Fitting an antibody to a WG repeat-containing protein

How does an antibody grip a surface crowded with carboxylates? This site on a WG repeat-containing protein from Erysipelotrichia mixes aspartates and glutamates with tyrosines and isoleucines. Covering charged groups strips away their water, a cost that new interactions must repay.

The target sequence is: MPVIVDSFNKNIYIGDKMVGYIGRNVLYINGHKFADISDDGIISYGEYEVGYVDDDNSIIIRDEEAGYIDGDGNFRFYNIKL

The starting antibody Fv is: VH: QVQLQQPGAELVKPGASVKLSCKASGYTSTRSSSHWVKQRPGRGLEWIGRILLLSDVTAYNEKFKSKATLQVDKPSSTAYMQLSSLTSEDSAVYYCARFENVENDYYDYWGQGTTLTVSS VL: QAVVTQESALTTSPGETVTLTCRSSTGAVAGDHLANWVQEKPDHLFTGLIGGTSNRFPGVPARFSGSLIGDKAALTITGGQTEDEAIYFCALRYEKVYVFGGGTKLTVL

Backbone model:
């Protein structure tokens, strides 16, 4: 399963609703930059590293499982209040 | 390349607790996850839960939330599952499995299993 | 809790193609279920075959492939061999948790 290095133009979902997309190293939600994501899967809000992508595709933000990367490379967040 | 070491057998009495171990040897990812699976004869496989080694974040099958507690010791790359209030229904073989991503290659490693016998 | 259903048993012959399926009680199996396939051979030898619906783990023979067919996940063995006689489990991810199917016993005659 590729980590997000090759996730360019993949989608971001909350539940069944598509809410954004993944640009090069940036997650966009509702037309705005939501977070940065490094090539090795580190998630940052501005200068703060806040999460990562685990080897089992789980997405961890602030020590909680926020979602996962699905089989097509899309980010699927559970019910995140960002 | 990664080998998972589990004790072969554990014999315990009803009402006791037991802590099963799963030690990874060889090269391991810091972001690996450890999954635990129960097998009883004729009953197939039941997923118990998993723990993420880096963050200690857990997820459990609802059936096992009051039975199993997952822990990890990061320096030794060892995952643990504690089973509490043991009954004969807990007699089974317990496997650990480990998902790892090494240089964009994904690996699924399985231990040989620990046979738990709960007997008076 | 979701129920994951597999064929109880299938029989094939060397050289034939066989397809095992994995159905979810919640509806169609999709990419978000990250279907996994695991082989159990005698004496409790478990080997991961496929993860994330279609990704073959390193070292797994090319005759094994994973896909979605209709509303189900599928494991296809193209040109089956006698050593492929085993029990095959699928597991589907539902958000944070995984659910195993009951397993398919594949006999190769």

Numbering runs sequentially along each chain, without an antibody scheme, and heavy or light marks the binder's residues. All structures and binding outcomes here are computed, not measured. Each candidate is compared with the baseline, the best design so far.

What would you expect heavy S29N, L52Y and S55R with light K96R to do to binding? Probably weaken it. Heavy Y52 adds hydrogen bonds to target S58 and E65, heavy R55 pairs with target D63, and light R96 reaches the target E65 backbone. However, heavy R31 loses target V53 and D54, and heavy S33 loses target D56, so the larger side chains may displace their neighbours.

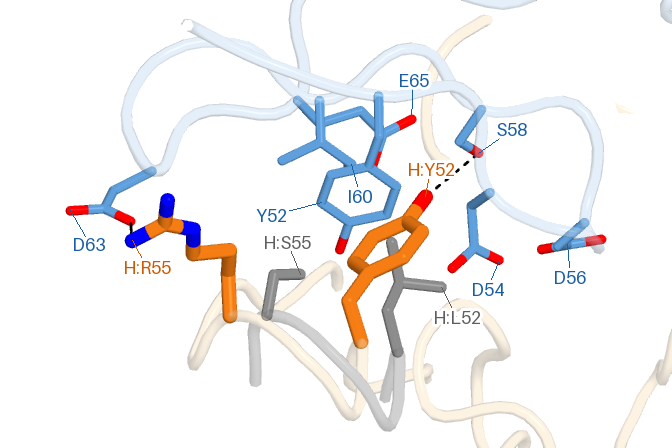
Heavy L52Y and S55R near target S58, D63 and E65, with old side chains gray, new ones orange and target residues blue. The close-ups each come from a single predicted structure, whose polar contacts are dashed; only those that persist from model to model count as bonds in the text.

How would you characterise heavy S29N, R50Q, L52I and E100R together? Very unfavourable: predicted binding suffers greatly. No reliable bound structure emerges, so the new contacts are unknown. One plausible cause is removing the charge of heavy R50, which forms salt bridges with target D56 and E65.

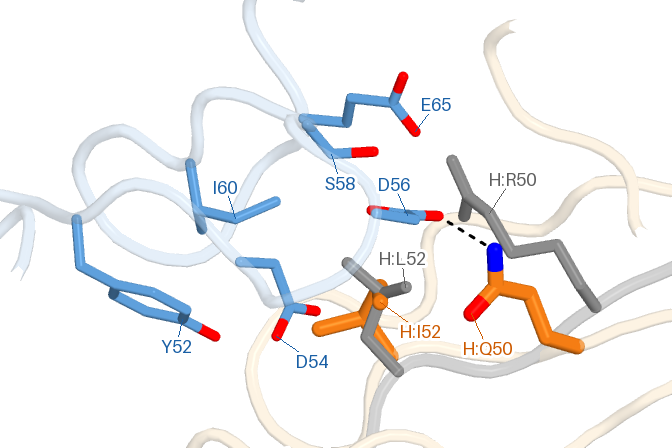
Heavy L52I and R50Q near target D56, I60 and E65.

Would you expect heavy L54F to help engagement? No, predicted engagement seems unaffected. Leucine and phenylalanine both rest against target Y52, and the ring finds no new partner. The starting design remains the baseline.

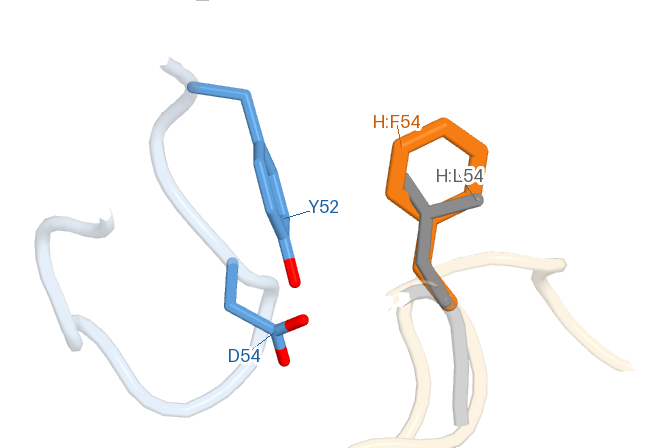
Heavy L54F near target Y52 and D54.

How does predicted affinity change with light D32E and K96R? It rises, and both edits enter the baseline. Light E32 keeps the aspartate's contacts with target Y68 and R76. Light R96 lies against target E65 and Y78 as lysine does, but adds a hydrogen bond to the E65 backbone. That bond may explain the gain, though neither edit is tested alone.

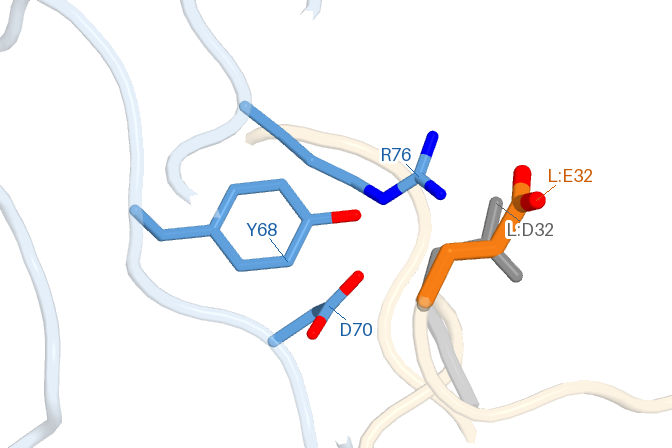
Light D32E near target Y68, D70 and R76.

What consequence would you predict for heavy L52I? Probably no change in engagement, so leucine stays. Isoleucine retains target D54 and I60 and adds Y52, while nearby contacts are both gained and lost. This suggests that the edit was not the main cause of the earlier steep drop.

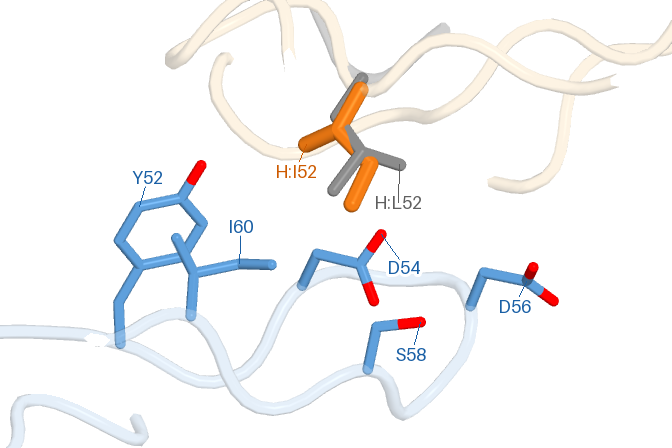
Heavy L52I near target Y52, D54 and I60.

What, if anything, should heavy F99P do to binding? Probably strengthen it, and proline joins the baseline. Phenylalanine touches target D56, whereas proline also meets P2 and D55. Its compact, rigid ring may help the third heavy loop settle against these aspartates.

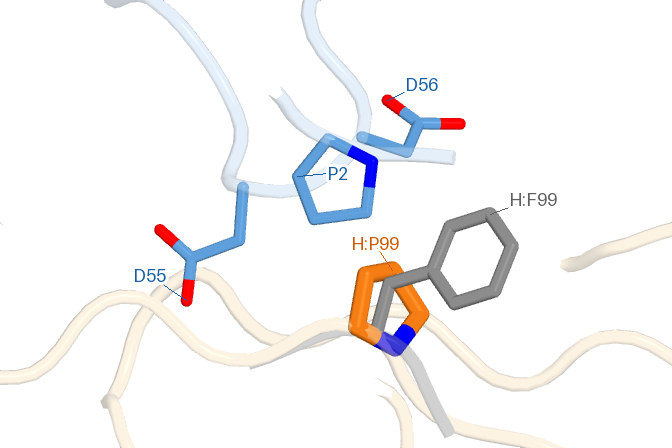
Heavy F99P near target P2, D55 and D56.

What is the effect of light E32D and R96K? Unfavourable: modelled binding suffers, and the reversal is dropped. Light position 32 keeps its contacts, but lysine gives up the hydrogen bond to the target E65 backbone, mirroring the earlier gain.

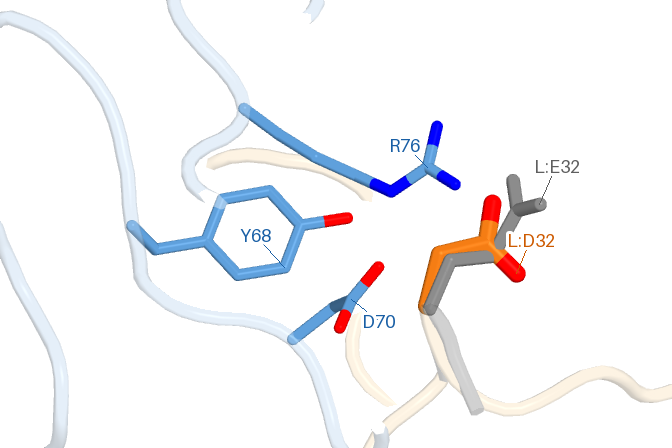
Light E32D near target Y68, D70 and R76.

Should heavy S32R with light R96H help the binder engage? No, the pair is expected to hinder it. Heavy position 32 only grazes the target with either residue. The shorter light H96 bonds to target Y78 through its backbone but loses target E65, and heavy S29 loses its bond to target D55. Either loss could contribute.

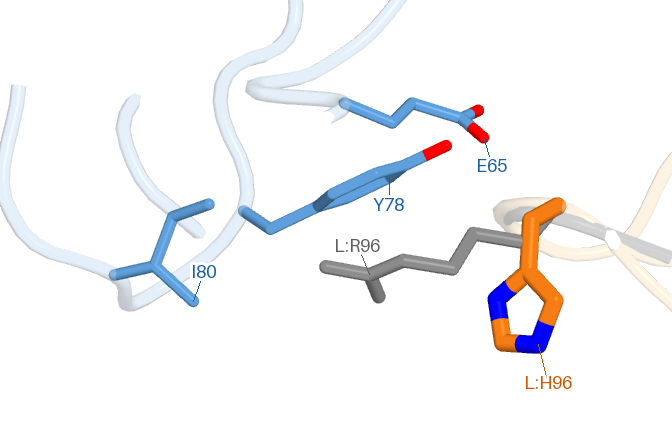
Light R96H near target E65, Y78 and I80.

What happens to predicted affinity with heavy V57I, N101K and Y106S plus light L34S? It rises, and all four are carried forward. Heavy I57 packs against target I60, E64 and E65, where valine hardly reaches. Heavy K101 keeps target D55, adds P2 and hydrogen-bonds to N57, bringing positive charge to an acidic loop. Both serines give up packing, so the isoleucine and lysine are plausible contributors, though neither is isolated.

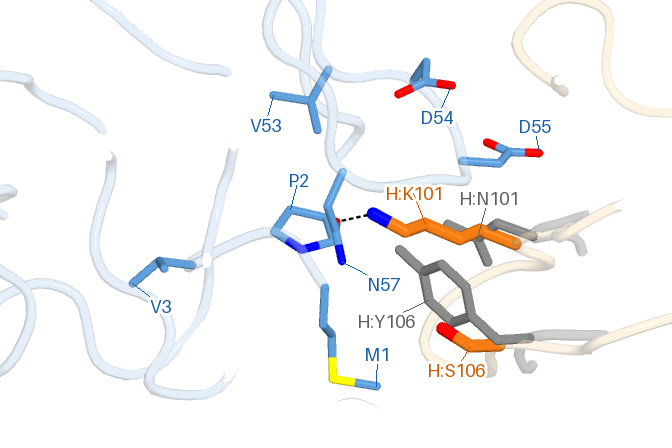
Heavy N101K and Y106S near target P2, D55 and N57.

What would you predict for light G52L, T53Y, E95M and R96Y? Probably much weaker engagement. The first three add packing around target N57, G71 and Y68. Yet light Y96 loses the salt bridge that arginine now makes with target E65, and heavy K101 lets go of target D55 and N57. Added bulk seems a poor substitute for these polar contacts.

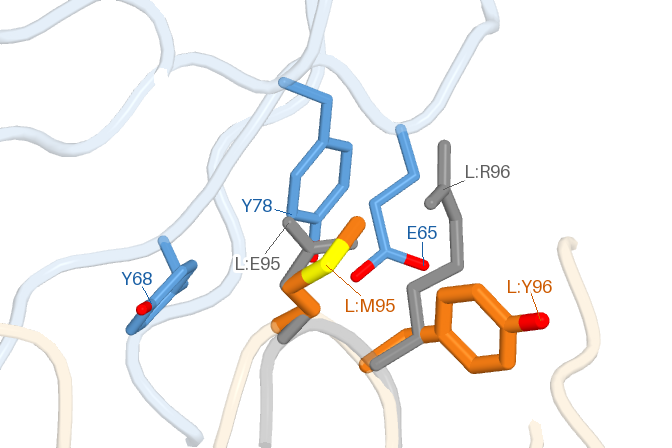
Light R96Y and E95M near target E65, Y68 and Y78.

What might light S34A do to binding strength? Probably nothing, and serine stays. Serine only brushes target D70 and G71, and alanine only G71, so the hydroxyl appears to contribute little.

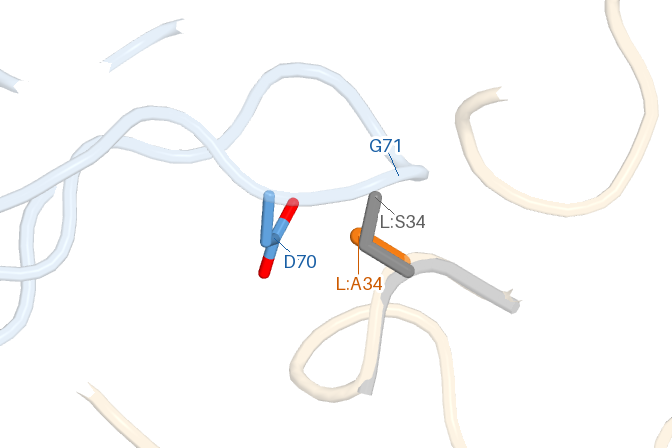
Light S34A near target D70 and G71.

How would you judge light G31A, E32G, E95G and R96K? Unfavourable: computed binding suffers. Light A31 gains target D72, but the glycines surrender packing against target R76 and Y78, and light K96 lacks arginine's salt bridge to target E65. Glycine may also make these loops floppier.

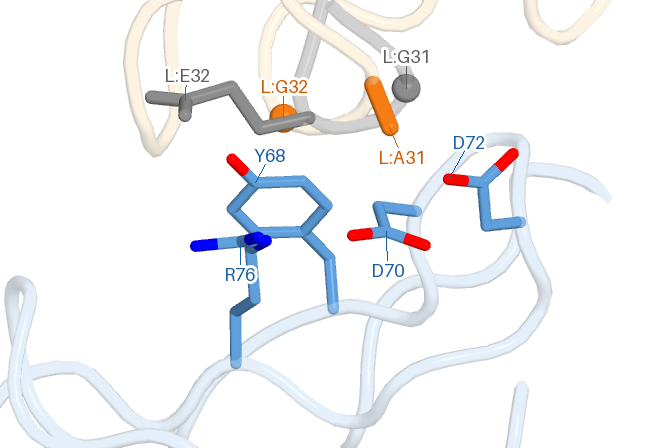
Light G31A and E32G near target Y68, D72 and R76.

Would heavy H35N, L54W and I57F with light R96N aid engagement? No, they are predicted to hinder it severely. Heavy N35 loses the hydrogen bond to target D56, heavy W54 leaves target Y52, heavy F57 loses target I60, and light N96 loses target E65. The larger rings may fit poorly, but the losses cannot be weighed separately.

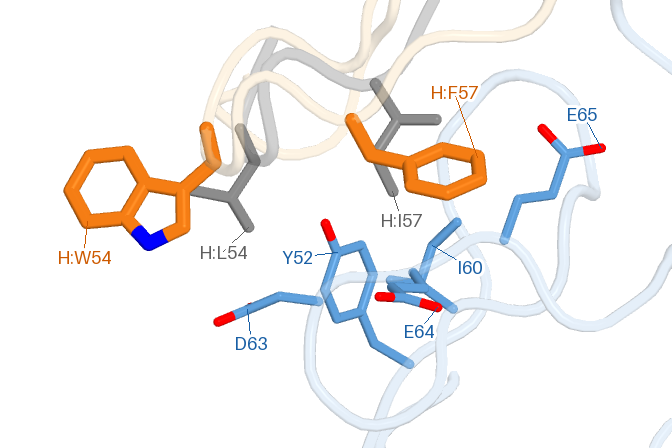
Heavy I57F and L54W near target Y52, I60, E64 and E65.

How does predicted affinity respond to heavy S29R and L54I with light E32L and S34Y? It holds steady, and the baseline stands. Heavy I54 and light L32 preserve the existing contacts. Heavy R29 turns a hydrogen bond with target D55 into a salt bridge, and light Y34 engages target N57, D70 and G71. The contacts do not explain why no gain follows.

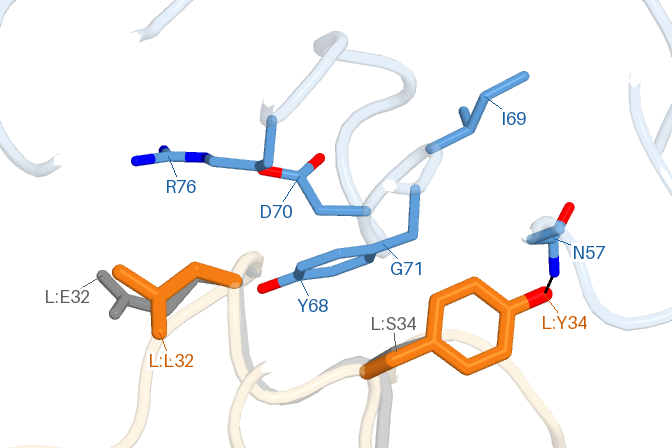
Light S34Y and E32L near target N57, D70, G71 and R76.

What follows from heavy S55D, P99Y and E100D with light R96G? Probably far weaker engagement. The modelled complex is too uncertain to supply new contacts. Plausibly, the candidate pays for adding negative charge near an acidic surface, replacing the compact proline beside target D55 and D56, and removing light R96's salt bridge to target E65.

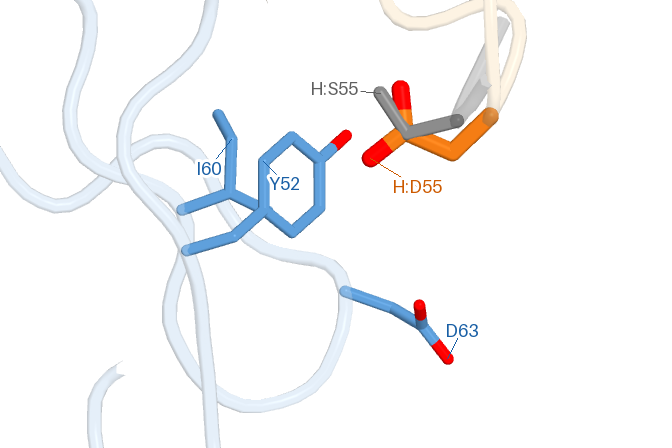
Heavy S55D laid onto the baseline's pose, near target Y52, I60 and D63.

The best design overall carries heavy V57I, F99P, N101K and Y106S with light D32E, L34S and K96R. It is predicted to bind far better than the start, through a confidently modelled interface.

Its sequence is: VH: QVQLQQPGAELVKPGASVKLSCKASGYTSTRSSSHWVKQRPGRGLEWIGRILLLSDITAYNEKFKSKATLQVDKPSSTAYMQLSSLTSEDSAVYYCARPEKVENDSYDYWGQGTTLTVSS VL: QAVVTQESALTTSPGETVTLTCRSSTGAVAGEHSANWVQEKPDHLFTGLIGGTSNRFPGVPARFSGSLIGDKAALTITGGQTEDEAIYFCALRYERVYVFGGGTKLTVL

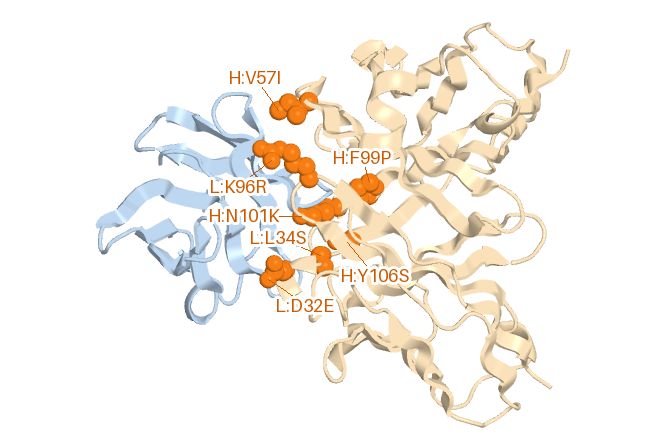
The whole final complex, with the target pale blue, the binder pale orange and side chains that differ from the start as orange spheres.

What does this target want from a binder? The predictions favour well-placed positive charges and hydrogen-bond donors. Heavy R50 and light R96 pair with target E65, light R93 and heavy H35 hold target D56, and heavy S29, R31 and K101 gather around target D55. Every candidate that replaces light R96 fares worse, even with lysine, although other edits always accompany the change.

They also favour proline at heavy 99, the one gain traced to a single edit, and medium-sized hydrophobic side chains at heavy 52, 54 and 57, over target Y52 and I60. There is some latitude: heavy 52 accepts isoleucine, heavy 54 phenylalanine and light 34 alanine.

With less certainty, because the edits come in groups, they argue against removing the arginines that face target E65, crowding the second heavy loop with several large side chains, or cutting light E32 and E95 down to glycine. Extra contacts or positive charges alone do not ensure better predicted binding.